# A nanobody against a Bifidobacterium GCN5-related N-acetyl transferase

Target sequence: MAVHLLAFDGNRAVATCRFYADPDHSDQPGRYVIARLAVLPDAQGRGIGSQLLADAERRIAHSGGTIAAVHSENDHYKFYERRGYQLTDELYDDGRHGWLIKALI

Starting nanobody: QVQLVESGGGLVQAGGSLRLSCAVSGRTFSDLAFGWFRQAPGKEREFVAGIEWTGFIRYVADSAKGRFTISRDNAKNSVYLQMDSLKPEDTALYYCAAAKRGSYYALYLAGDYDYWGQGTQVTVSS

The site combines a target strand (V3 to F8), nearby F19, and a helical face running from Q51 to S63. The nanobody's CDR2 and adjoining framework pair with the strand through backbone hydrogen bonds, while CDR3 lies against the end of the helix. Numbering is sequential along each chain, not an antibody scheme. All structures and changes in binding described here are predictions, not measurements.

## CDR3 between helix and strand

The first design is Y105N+Y108L. Binder Y105 makes a backbone hydrogen bond to target R59, while Y108 rests on target V3 and F19 and hydrogen-bonds to S63. The pair is predicted to bind better and becomes the current lead. L108 keeps both hydrophobic contacts without the S63 bond, N105 only grazes target H62, and binder A106 gains a backbone bond to R59. Smaller side chains may let the loop settle, though neither mutation can be credited alone.

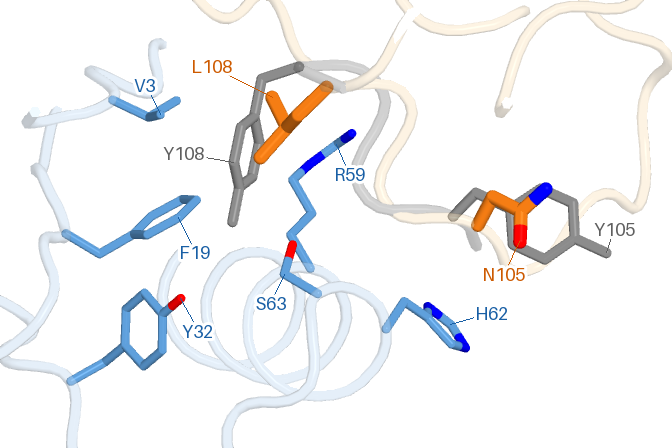
Y105N+Y108L near target V3, F19, R59, H62 and S63, with old side chains gray, new ones orange and target residues blue. Dashes in these pictures mark polar contacts in a single prediction; the text counts only contacts that most of the models share.

## The paired strands and their surroundings

In R58K+A106P, binder R58 starts out backbone-bonded to target L6 and lying against F8, and A106 touches target R59. Predicted affinity falls sharply. Lysine keeps the arginine's contacts, while proline retains the backbone bond to R59 but loses the packing. Proline may constrain CDR3 awkwardly, but the contacts hardly explain so large a drop.

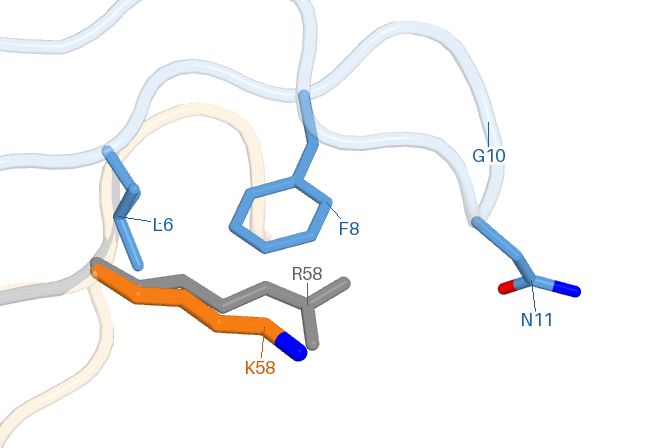
R58K beside target L6 and F8.

R58L+L107Y changes the same strand residue along with binder L107, which only brushes target R59. This design comes out far behind in the prediction. It has no reliable docked position, so the responsible mutation cannot be identified.

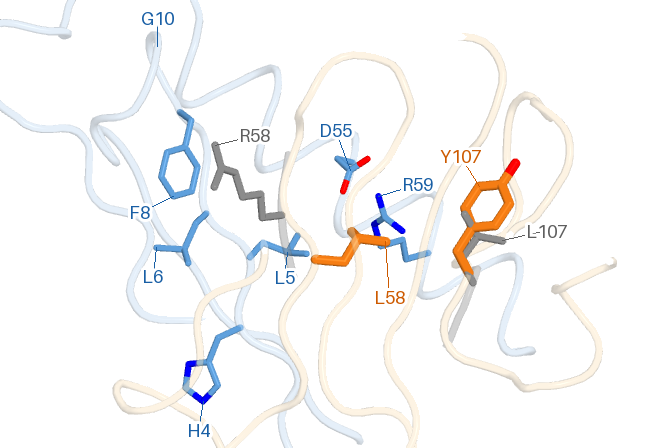
R58L+L107Y overlaid on the earlier pose, near target L6, F8 and R59.

Next comes G55S+F56R. Binder G55 grazes target F8, and F56 covers A7 and Q51 while bonding to the F8 backbone. The modelled interaction gets much weaker. The backbone bond survives, but arginine does not replace the ring's contacts, and binder I57 loses target D55. Lost nonpolar cover is a plausible cause, although the serine may contribute.

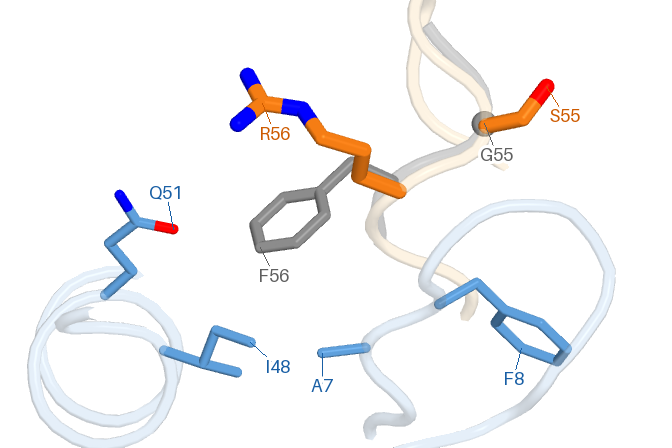
G55S+F56R near target A7, F8 and Q51.

Y59D+Y104N replaces two binder tyrosines: Y59 lies against target L5 and R59, and Y104 contacts H62 and forms a backbone bond with it. The pair is computed to be strongly unfavorable, with no dependable pose. A carboxylate beside L5 would be costly to strip of water, though the two mutations are not separated.

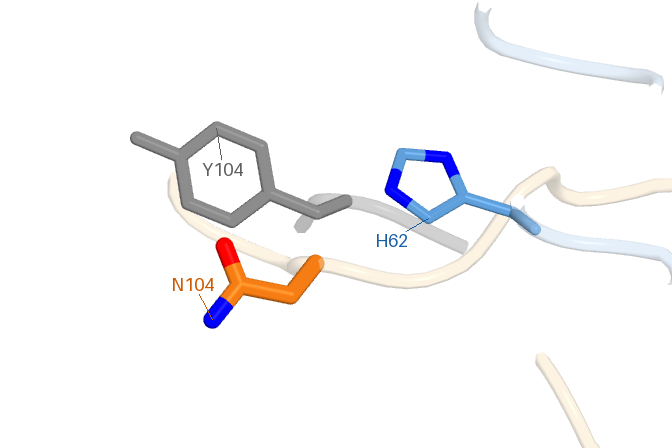
Y104N overlaid on the earlier pose, beside target H62.

I57K alters the binder isoleucine nestled against target A7 and D55. It is predicted to bind far worse, and the model cannot place it with confidence. Although D55 offers an opposite charge, this spot probably needs a compact nonpolar side chain.

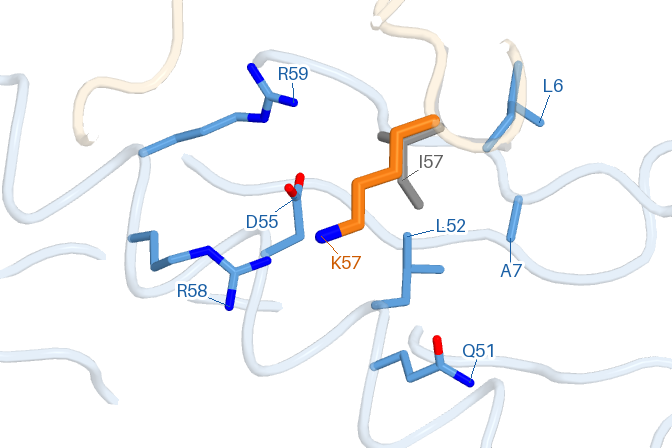
I57K overlaid on the earlier pose, near target A7, L52 and D55.

Y59F removes the hydroxyl from the binder ring lying on target L5 and R59. Predicted affinity rises, making this the current lead. Phenylalanine keeps both contacts. The tyrosine's original hydrogen bonds were already absent after the first design, so the gain may come from shedding an unpartnered polar group.

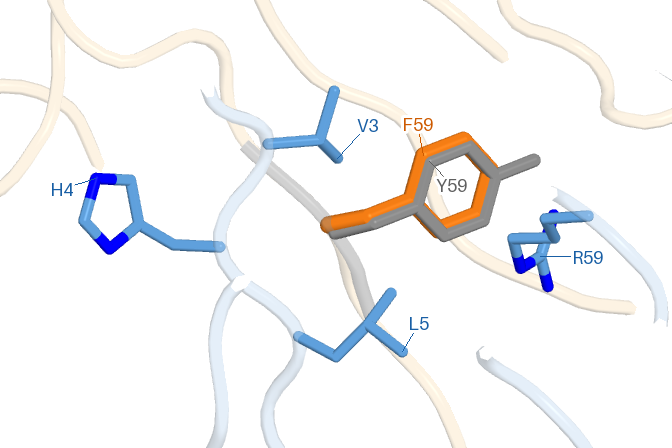
Y59F beside target V3, L5 and R59.

F56L+L107Y swaps the binder ring covering target A7 and Q51, together with the leucine skimming R59. The design comes out far behind in the prediction. L56 keeps the F8 backbone bond but loses the side-chain contacts, Y107 adds nothing, and binder V60 loses its packing against target H4. Leucine may be too small here, though the tyrosine could share the blame.

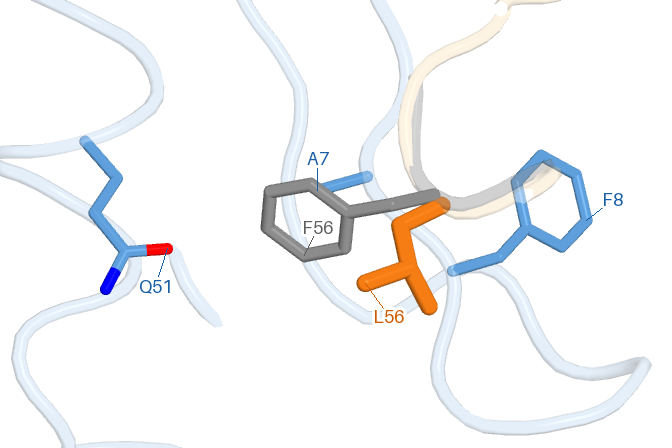
F56L near target A7, F8 and Q51.

## The nonpolar strip along the strand

F59H+L107E changes the binder phenylalanine on target L5 and R59, plus the leucine at the edge of R59. The modelled interaction weakens greatly, and no trustworthy pose emerges. Histidine's polarity may suit L5 poorly, but the glutamate's effect is unresolved.

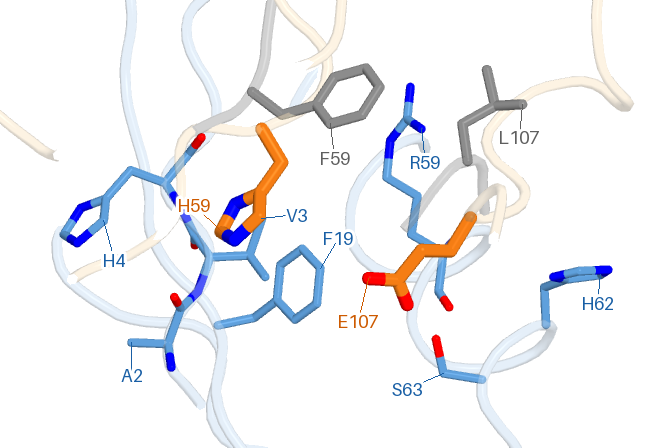
F59H+L107E overlaid on the earlier pose, near target V3, R59 and H62.

L108E puts an acid where the binder's leucine meets target V3 and F19. Predicted affinity drops steeply, leaving the docking uncertain. The likely cost is burying a charge against two hydrophobic side chains.

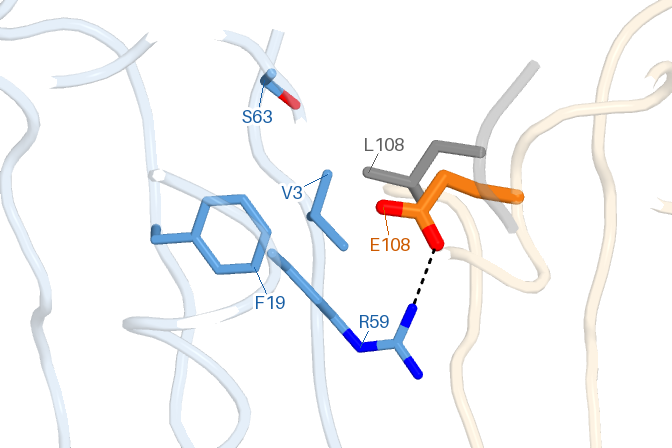
L108E near target V3, F19, R59 and S63.

I57D returns to the binder isoleucine against target A7 and D55. It is computed to be very unfavorable, again without a credible pose. Aspartate could be repelled by D55, but since lysine also fares badly, loss of hydrophobic packing is the simpler explanation.

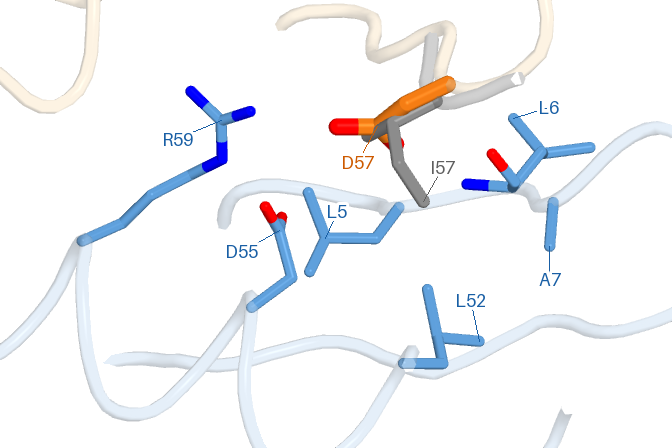
I57D overlaid on the earlier pose, near target L5, A7 and D55.

G55T+R58P changes the binder glycine near target F8 and the arginine paired with L6. The design is predicted to bind much worse and cannot be docked convincingly. Proline lacks the backbone NH used in strand pairing, a likely problem, although threonine might also strain the CDR2 turn.

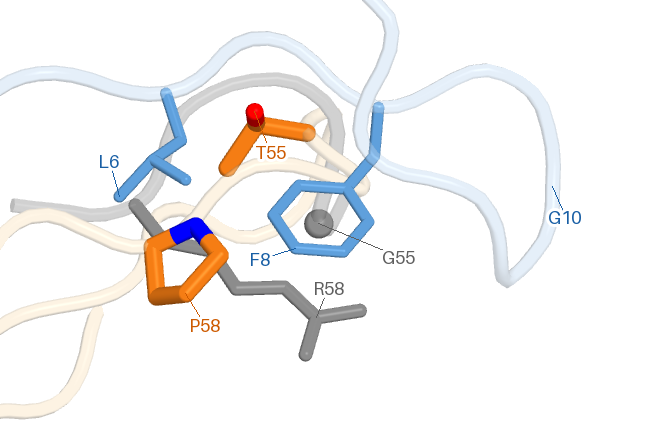
G55T+R58P overlaid on the earlier pose, near target L6, F8 and G10.

## The end of the helix

L109Y changes a binder leucine with no consistent target contact. It comes out ahead in the prediction and becomes the current lead. The tyrosine lies against target S63 and hydrogen-bonds to it, while binder D62 gains packing with H4 and Y104 loses its backbone bond to H62. The longer, hydroxyl-tipped side chain apparently reaches a partner that leucine cannot use.

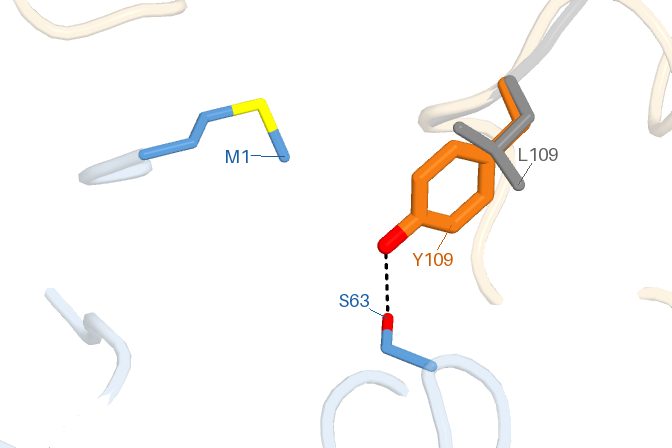
L109Y near target M1 and S63.

L107G deletes the binder side chain that skims target R59. Predicted affinity is essentially unchanged, so the current lead stays. Glycine still just reaches R59, and although binder V60 loses packing with H4, the leucine seems to contribute little.

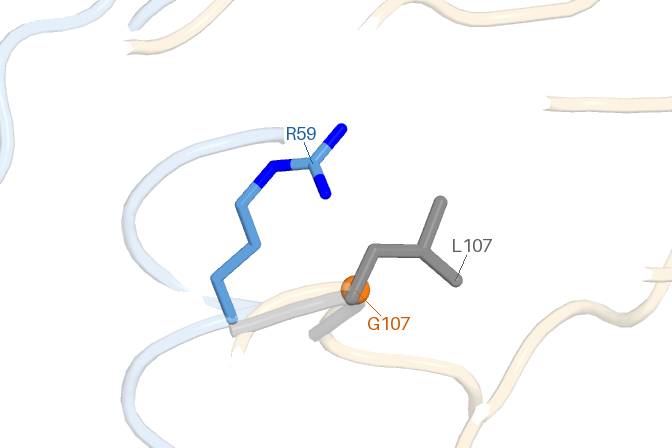
L107G beside target R59.

Y104V replaces a binder tyrosine that by now has no lasting target contact. The modelled interaction stays about level, and the mutation is not kept. Valine touches target H62 and forms a backbone bond to it, but binder N105 loses a backbone bond to target R58, perhaps an even trade.

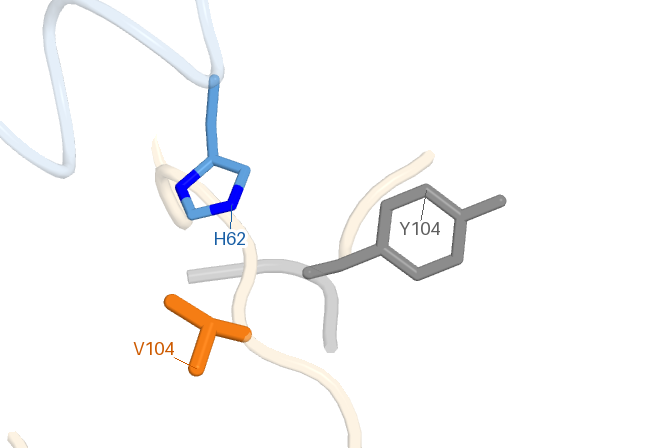
Y104V beside target H62.

L107T puts a polar, branched residue at the binder's marginal contact with target R59. It is predicted to bind worse. Threonine gains contact with H62, but binder E52 loses its salt bridge to target R58, N105 its bond to that arginine, and D62 its packing with H4. Since glycine is tolerated, threonine probably disturbs the loop's seating.

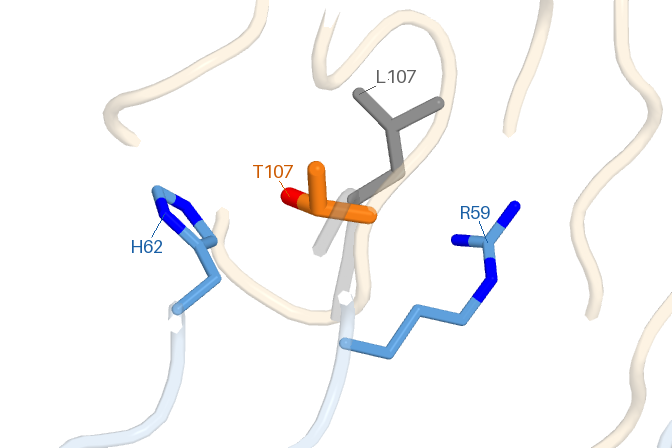
L107T near target R59 and H62.

## CDR2 facing the helix

F56P replaces the binder ring over target A7 and Q51. Predicted affinity falls. Proline keeps the backbone bond to F8 and touches that residue, but A7 and Q51 are uncovered, and binder I57 shifts from A7 to L52. As with arginine and leucine here, the backbone bond seems insufficient without the ring.

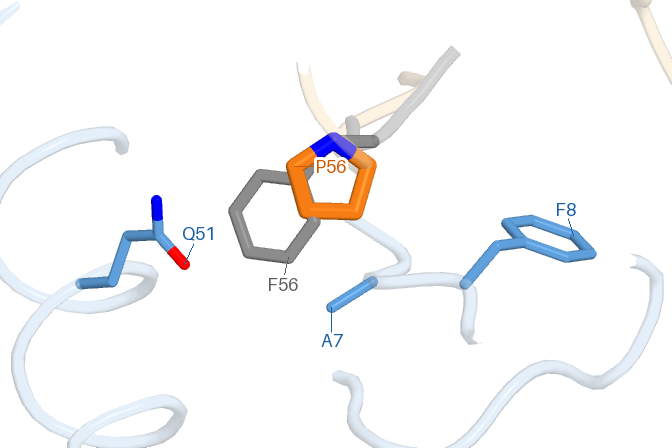
F56P near target A7, F8 and Q51.

F59M offers a flexible side chain in place of the binder ring on target L5 and R59. It comes out about even in the prediction and is not adopted. Methionine keeps both contacts and adds V3, and binder D62 gains a salt bridge to target R18, while contacts with target Q51 and R58 are lost. Nonpolar bulk appears to matter more here than aromaticity.

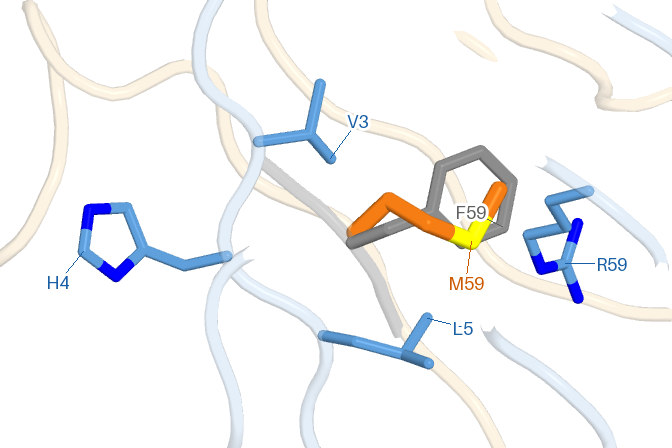
F59M beside target V3, L5 and R59.

E52L removes a binder glutamate that sits near the like charge of target D55 but forms salt bridges with R58 and R59. The mutation is computed to be unfavorable. Leucine only brushes D55 and R59, and binder N105 loses its bond to target R58. The two salt bridges probably outweigh any repulsion from D55.

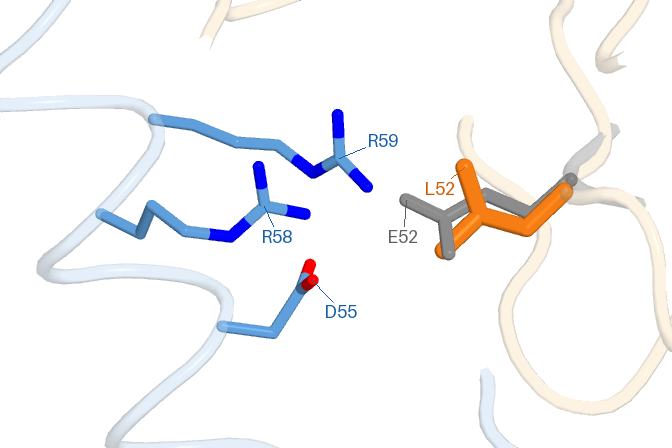
E52L near target D55, R58 and R59.

## What the target wants

The best design carries Y59F+Y105N+Y108L+L109Y. It is predicted to bind far better than the starting nanobody, with a confidently modelled interface.

Final sequence: QVQLVESGGGLVQAGGSLRLSCAVSGRTFSDLAFGWFRQAPGKEREFVAGIEWTGFIRFVADSAKGRFTISRDNAKNSVYLQMDSLKPEDTALYYCAAAKRGSYNALLYAGDYDYWGQGTQVTVSS

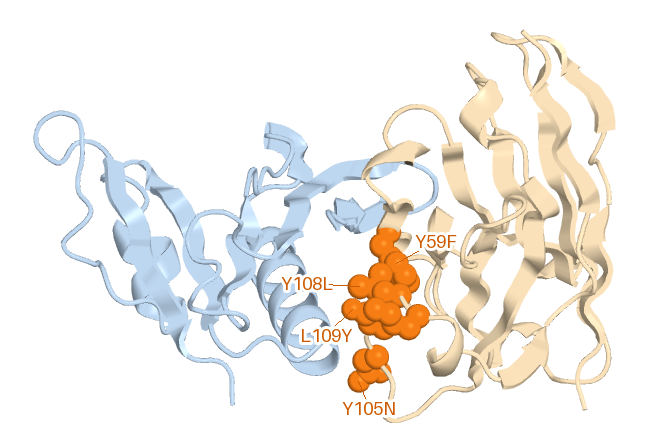
The final complex, with the target pale blue, the binder pale orange and the mutated side chains as orange spheres.

The predictions favor a binder that pairs its backbone with target A2, H4, L6 and F8 and covers the adjacent surface with nonpolar side chains. That means phenylalanine at binder position 56 over A7 and Q51, isoleucine at 57, phenylalanine or methionine at 59 over L5, and leucine at 108 against V3 and F19. Arginine is the safest choice at binder 58, although its replacements appear only in double mutants.

Along the helix, they favor glutamate at binder 52 for target R58 and R59, CDR3 backbone bonds from N105 and A106 to those arginines, and tyrosine at 109 for S63. Binder position 104 tolerates valine, and 107 tolerates glycine. The changes to avoid are charges at 57 or 108, threonine at 107, loss of the ring at 56 or the acid at 52, and probably strongly polar residues at 59 or proline in the paired strand.